User: The target is a HEPN domain-containing protein from Shewanella, possibly just one domain of it: MDTKTRRMRQTASMYLGVSQRLFDTKNGDDGWVGALNAALAIEVFIKSHLAYTDKTVPKKHGLLALFLRLNGREQNHLIKEYKAESEGTQLSGNLKEDLIKFNNLFVDARYIYDKGSIKSTGNDVLLCANILSTIIYSMQGS
The starting design is a 66-residue minibinder: MSEDRYQAALKIMRRFARRLRKSGVKSFEEAVELMKEELRKNGYDDLDDQLLIMISLSVRLVFFAA

Here is the predicted structure of the unmutated complex.
Amino acid sequence: MDTKTRRMRQTASMYLGVSQRLFDTKNGDDGWVGALNAALAIEVFIKSHLAYTDKTVPKKHGLLALFLRLNGREQNHLIKEYKAESEGTQLSGNLKEDLIKFNNLFVDARYIYDKGSIKSTGNDVLLCANILSTIIYSMQGS
Amino acid sequence: MSEDRYQAALKIMRRFARRLRKSGVKSFEEAVELMKEELRKNGYDDLDDQLLIMISLSVRLVFFAA
Repeated sequence: MDTKTRRMRQTASMYLGVSQRLFDTKNGDDGWVGALNAALAIEVFIKSHLAYTDKTVPKKHGLLALFLRLNGREQNHLIKEYKAESEGTQLSGNLKEDLIKFNNLFVDARYIYDKGSIKSTGNDVLLCANILSTIIYSMQGS
Repeated sequence: MSEDRYQAALKIMRRFARRLRKSGVKSFEEAVELMKEELRKNGYDDLDDQLLIMISLSVRLVFFAA
């Protein structure tokens, strides 16, 4: 495994860890920052797989757009495994729909100070990030 | 270790995580040690750093509140 892929996974794992700790405080203000860190972890995990397979890693793209840069076999594997792992949870089980949803929440959370009323961020984005991280780690040989 | 070996390990972790959730294990650290032993029983004697990370992530999902 090359250095770039390993560093990206380490970075994504740090964002995931920060997100988990923030949600564990049970403080609503920390929850929004937790959601932002979880969304960033998802972004960097997907980018790590683009790097792992020697694809160009774009600097700016939405979560779905990054996912669609994976090849068809990778996309199908992630969709299948995500649906299986999210069954019985608060997640929809539809990876593409969830990536769209979390990208919007990520953007909305950045402007919370202007609205003050965005209260719908639960920890479902953290659950998605955890599920995707386990699947992506299993797709990368060492 | 190959992707196939990691994917097989993840299947084991997913099955065992369901057992851990049903058992009501309370300690994250205890769950991690039990998962390590389950992998060892299934031919993963050498738990490399990537397997250790995957174990921690799988156990985190056992304790997920929602």
Where do they meet?

Reply: Mainly along the target's last helix and tail, from N123 to S142. Binder helix 1 lies against T134, S138 and the tail, with its R14 pairing with target E81 and E85. Binder helix 3 runs from target Y137 toward N130 and I131, and binder F64 rests on target N123, L126 and L127. All structures here are predictions, and every binding outcome is computed from them rather than measured.

User: Each trial mutates the binder and is compared with the best design so far. What does L10→Y do in helix 1?

Reply: Computed binding goes down. Leucine rests on target T134 and S138. Tyrosine keeps both, reaches E81 and hydrogen-bonds to E85, but binder M1 and Y6 lose their hydrogen bonds to target S142. The bulky ring may shift the helix enough to loosen that end.

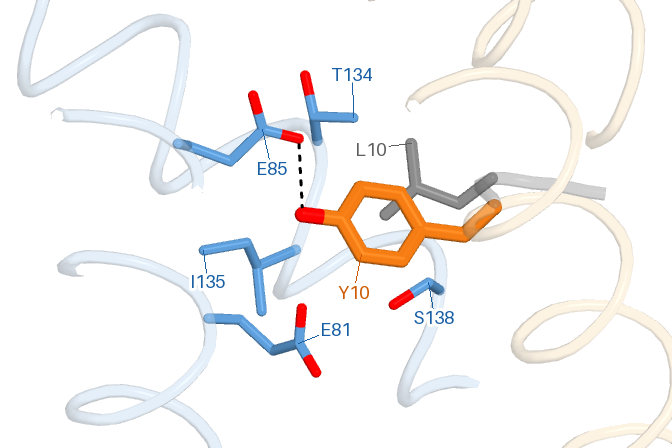
L10→Y near target E81, E85, T134, I135 and S138, with the old side chain gray, the new one orange and target residues blue. Only one of the repeated predictions is pictured each time, with dashes for its possible hydrogen bonds; some don't hold up in repeat predictions, and the text doesn't count them.

User: What about Q50→D in helix 3?

Reply: The predicted effect is strongly negative. Glutamine lies against target Y137 and hydrogen-bonds to R9 and the backbone of Y137 and Q140. With aspartate, the model finds no reliable placement for the binder. A shorter side chain that cannot donate hydrogen bonds probably fails to sustain that network.

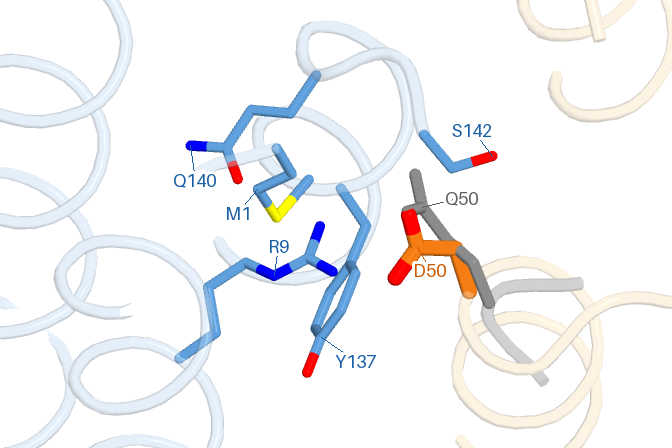
Q50→D laid onto the earlier pose, near target M1, R9, Y137, Q140 and S142.

User: And Y6→H in helix 1?

Reply: It comes out far behind in the prediction. Tyrosine covers target S138, G141 and S142 and hydrogen-bonds to S142. Histidine keeps the first two but bonds to the Q140 backbone instead. Binder M1 also loses its bonds to S142, and binder L57 leaves target T134. The smaller ring seems unable to hold the tail's tip.

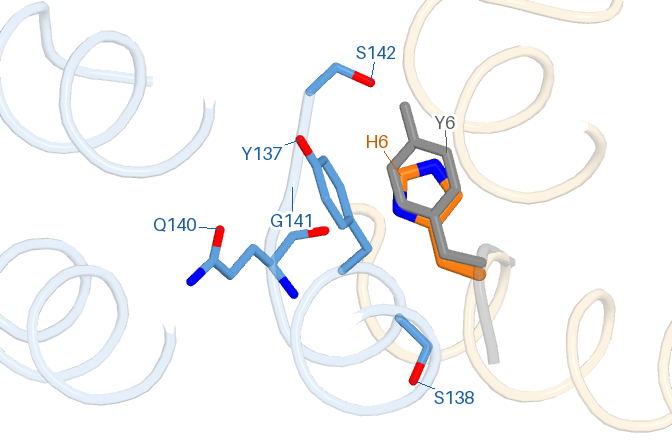
Y6→H beside target Y137, S138 and Q140 to S142.

User: How does Y6→S fare?

Reply: The design is less likely to bind, by the model. Serine touches only target S138, giving up G141 and S142. Binder Q50 also loses its bond to target R9 and its contact with Y137. A hydroxyl alone apparently cannot replace the ring that carries it outward.

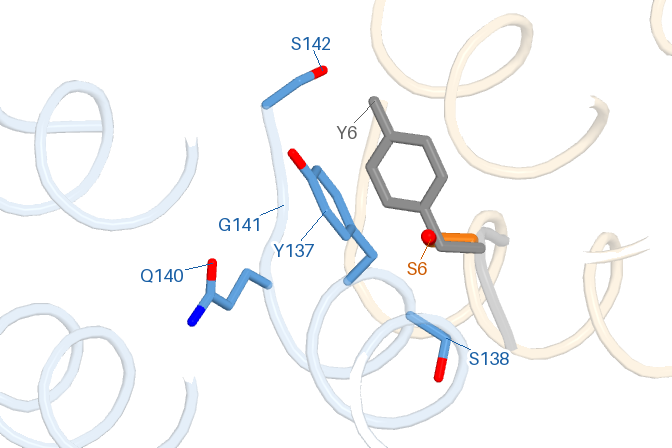
Y6→S beside target Y137, S138 and Q140 to S142.

User: What happens with Y6→R?

Reply: Computed binding falls. Arginine touches target S138 and hydrogen-bonds to the backbone of S138 and Q140, while binder R18 gains a salt bridge with target E85. However, tyrosine's contacts with G141 and S142 disappear, as do the bonds from binder M1 to S142 and binder E3 to target Y52. The new polar contacts seem not to repay those losses.

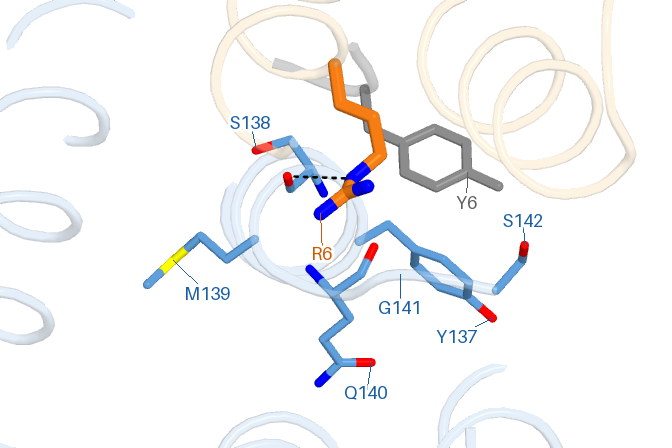
Y6→R beside target residues Y137 to S142.

User: What does R60→V do in helix 3?

Reply: The design is much less likely to bind, by the model. Arginine lies against target Q20, and with valine the binder has no dependable predicted position. Valine is short and a poor helix former, so lost reach or a weakened helix could be responsible.

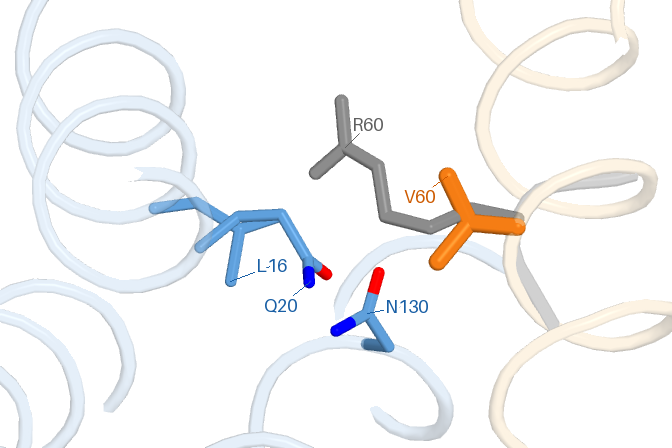
R60→V laid onto the earlier pose, near target L16, Q20 and N130.

User: And R60→Y?

Reply: Computed binding drops sharply. The model cannot settle on a complex, so no new contact with target Q20 can be trusted. Tyrosine is large, which suggests that size alone does not replace the flexible, charged arginine.

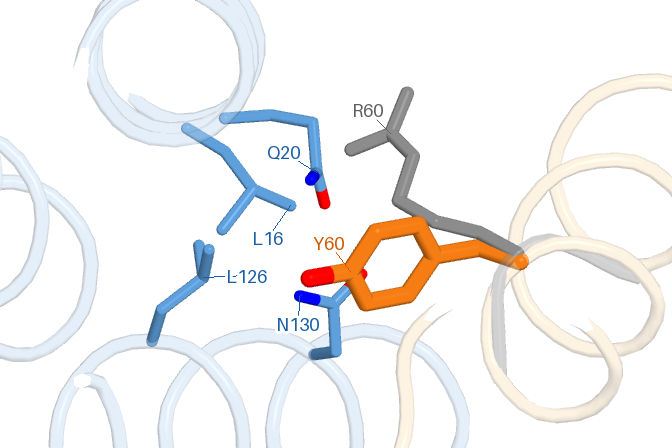
R60→Y laid onto the earlier pose, near target L16, Q20, L126 and N130.

User: How about R60→I?

Reply: This lands far behind in the prediction, again with an uncertain binding arrangement. All three replacements remove a positive charge and a long, flexible chain, so either may matter. Arginine's modest contact with target Q20 does not by itself explain such large losses.

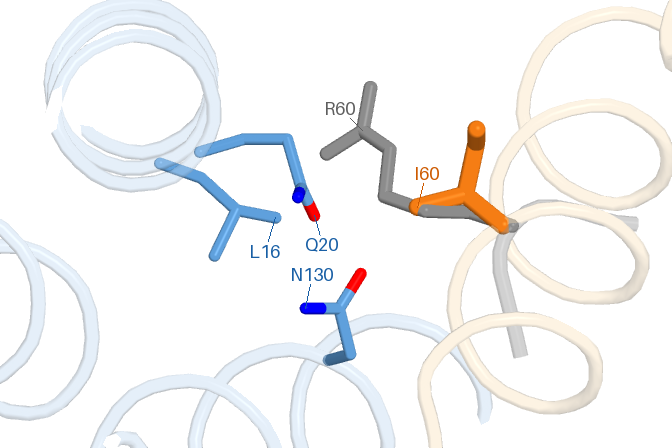
R60→I laid onto the earlier pose, near target L16, Q20 and N130.

User: What is the effect of Q50→Y?

Reply: The predicted effect is heavily negative, and no trustworthy complex emerges. A rigid ring probably cannot reproduce glutamine's bonds to target R9 and the Y137 and Q140 backbone. Together with the aspartate result, this suggests the position needs both the reach and the bonding pattern of that amide.

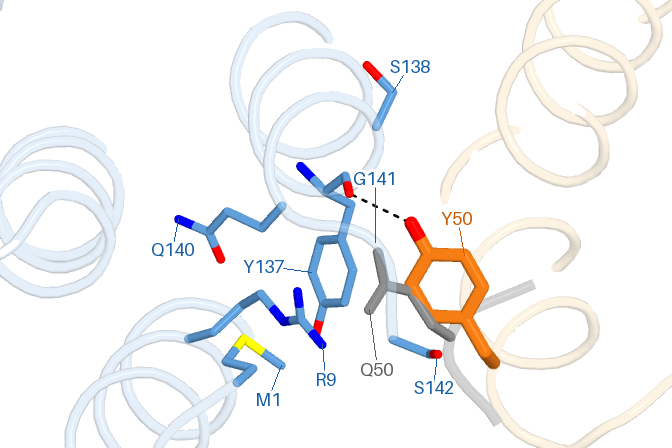
Q50→Y near target M1, R9 and Y137, S138 and Q140 to S142.

User: What about L57→E, in the middle of helix 3?

Reply: Computed binding goes down steeply. Leucine nestles against target S133, T134 and Y137, whereas the glutamate variant cannot be placed with confidence. The likely cost is burying a charge on an uncharged patch that suits a hydrophobic side chain.

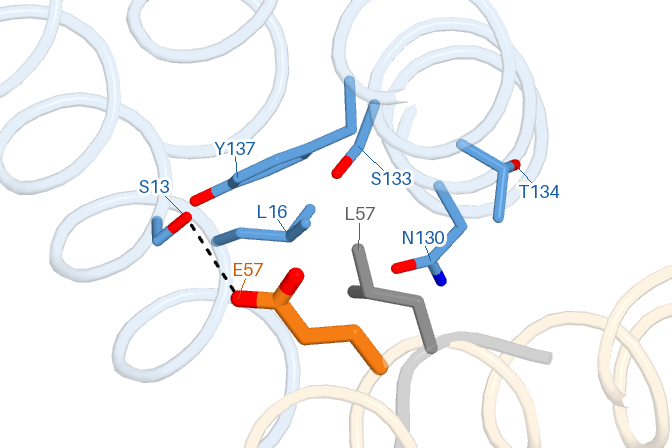
L57→E near target S13, L16, N130, S133, T134 and Y137.

User: And L61→Y, one turn further along?

Reply: By the model, binding becomes far less likely. Leucine sits on target N130 and I131, and tyrosine leaves the binder's position unresolved. A broad, stiff ring may not fit against this stretch of target helix.

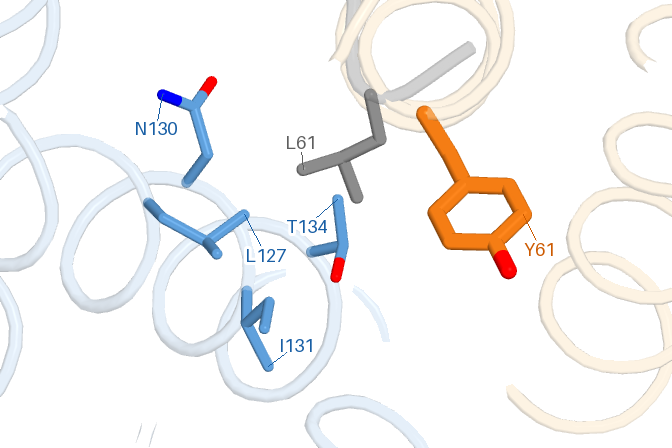
L61→Y laid onto the earlier pose, near target L127, N130, I131 and T134.

User: How does Y6→Q turn out?

Reply: It comes out far behind in the prediction. Glutamine touches target S138 and bonds to the Q140 backbone, but loses tyrosine's hold on G141 and S142. The contacts do not explain why it fares worse than the much smaller serine.

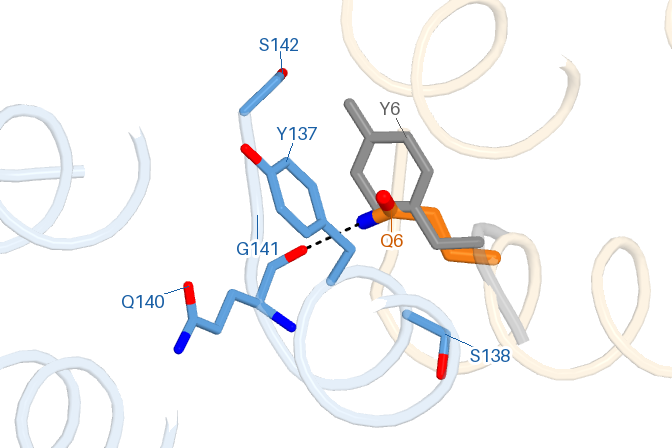
Y6→Q beside target Y137, S138 and Q140 to S142.

User: What does D48→T do, in the loop before helix 3?

Reply: The predicted effect is large and negative. Aspartate only grazes target S142, yet with threonine the model has no convincing arrangement of the pair. So slight a contact cannot account for this. Aspartate might instead help shape the loop leading to binder Q50.

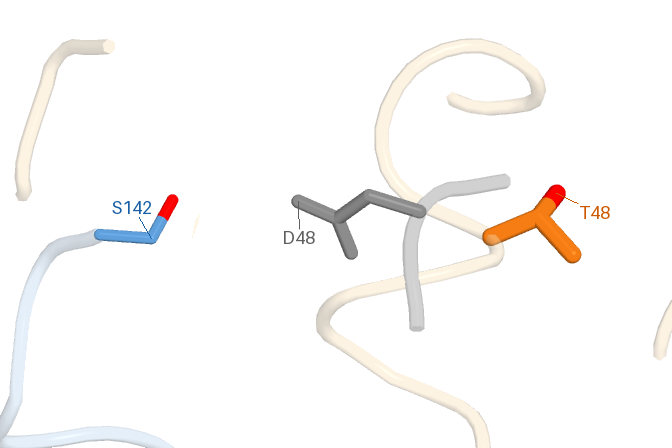
D48→T laid onto the earlier pose, near target S142.

User: And M54→F in helix 3?

Reply: Computed binding falls a long way. Methionine lies across target Y137 and S138, while phenylalanine gives no reliable complex. Both are hydrophobic, so shape is the likelier issue: a flexible chain can adapt where a ring may crowd the helices.

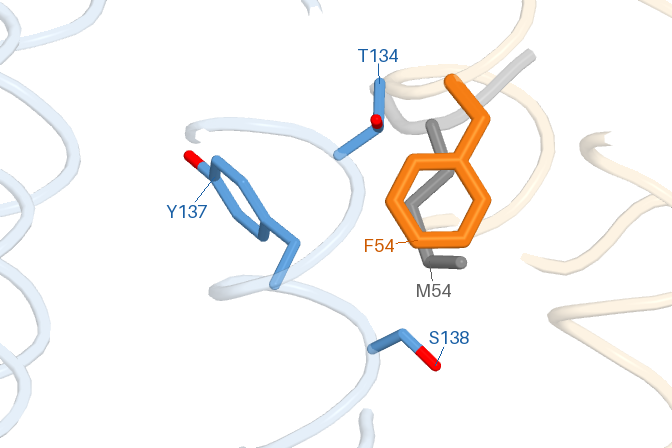
M54→F near target T134, Y137 and S138.

User: What happens with L61→R?

Reply: Computed binding goes up, and this becomes the best design so far. Leucine touched target N130 and I131. Arginine keeps I131, adds L127 and reaches E85, forming a salt bridge and a hydrogen bond to its backbone. Binder L57 gains a backbone hydrogen bond to target N130 but loses contact with S133. Arginine's stem can plausibly cover the hydrophobic residues while its tip meets the acid, a combination neither leucine nor tyrosine offers.

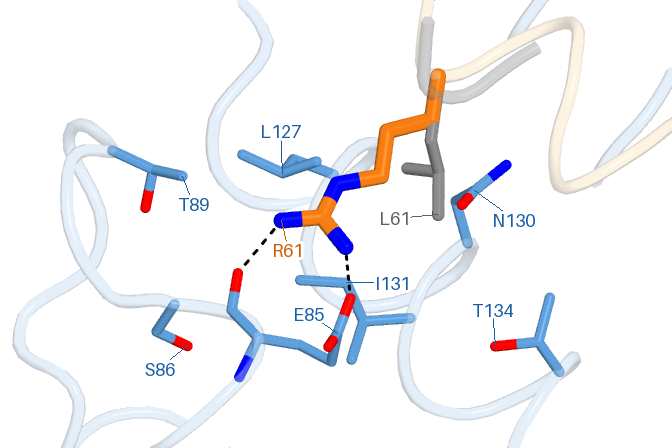
L61→R near target E85, S86, T89, L127, N130, I131 and T134.

User: With R61 carried forward, what does Y6→L do?

Reply: The design is less likely to bind, by the model, so Y6 stays. Leucine touches only target S138, leaving G141 and S142. Binder E3 also loses target G141, and binder Q50 loses its bond to target R9. All five replacements of Y6 give up its contact with S142, suggesting that tyrosine's length and hydroxyl work together.

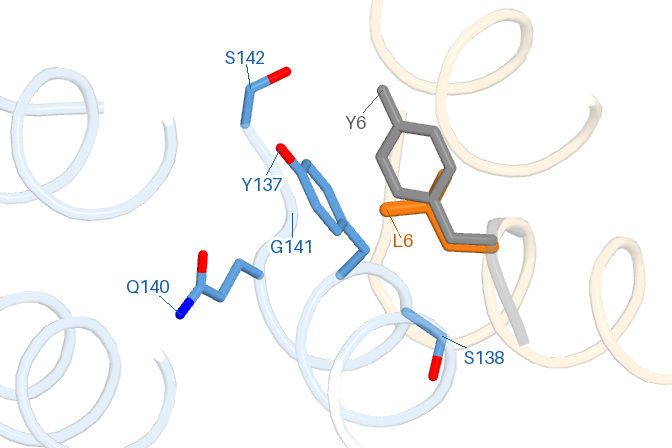
Y6→L beside target Y137, S138 and Q140 to S142.

User: What about E3→Q, near the start of helix 1?

Reply: The predicted effect is strongly negative. Glutamate hydrogen-bonds to target Y52 and lies along M139, Q140 and G141. Glutamine is almost the same shape, yet the binder's placement becomes uncertain. The charge may matter, since a carboxylate accepts a hydrogen bond from tyrosine more strongly than an amide does.

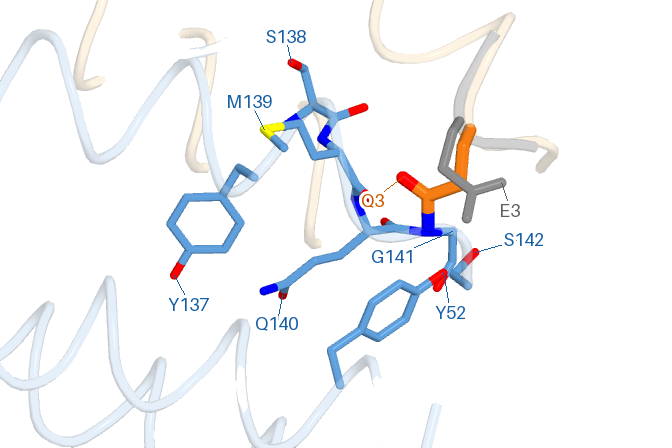
E3→Q laid onto the earlier pose, near target Y52 and Y137 to S142.

User: And L10→M?

Reply: It comes out ahead in the prediction and is kept alongside R61. Methionine retains leucine's contacts with target T134 and S138 and adds E81 and I135. Binder L57 regains target S133, while binder E3 loses G141. Unlike with tyrosine here, the bonds to target S142 survive, so a slender, flexible chain seems to fill the space without disturbing the tail.

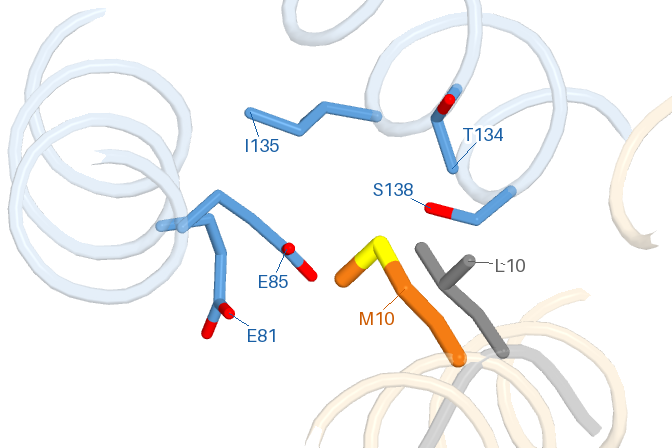
L10→M near target E81, E85, T134, I135 and S138.

User: Which design is best overall?

Reply: The one carrying L61→R and L10→M, which is far ahead of the start in predicted binding and has a confidently modelled interface: MSEDRYQAAMKIMRRFARRLRKSGVKSFEEAVELMKEELRKNGYDDLDDQLLIMISLSVRRVFFAA

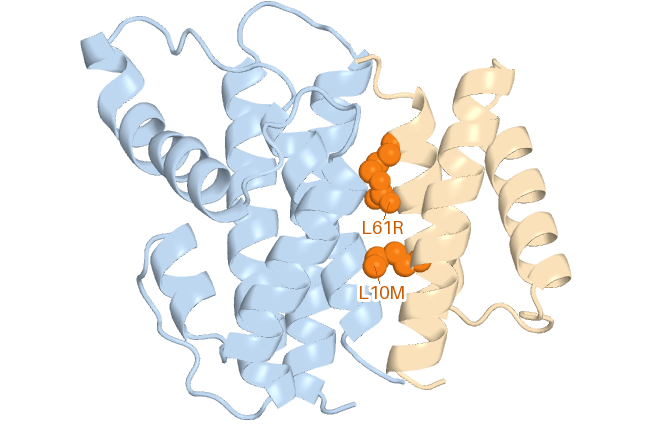
The final complex, with the target pale blue, the binder pale orange and the side chains that differ from the start as orange spheres.

User: What does this target want from a binder?

Reply: The predictions favor precise polar contacts around the target's tail. Binder Y6 and the M1 backbone hold target S142, binder E3 bonds to target Y52, and binder Q50 links target R9 with the Y137 and Q140 backbone. Aspartate is favored over threonine at binder position 48, despite its minimal contact.

Along the target's last helix, they favor nonaromatic hydrophobic side chains: binder M10, M54 and L57 together cover target S133, T134, I135, Y137 and S138. Binder I53 and F64 add contacts with target Y137 and with L126 and L127 respectively, though neither is varied here.

Near the target's acids, the model favors long, positive side chains. In the final complex, binder R61 pairs with target E85 and hydrogen-bonds to N130 and T134, while binder R60 pairs with target D24. Binder R14 and R18, also unvaried, pair with target E81 and E85 and with E87 respectively.

The predictions argue against the aromatic rings tried at binder positions 10, 50, 54, 60 and 61, a negative charge at 50 or 57, removing the charge at 3 or 60, and gaining contacts at the expense of the hold on target S142.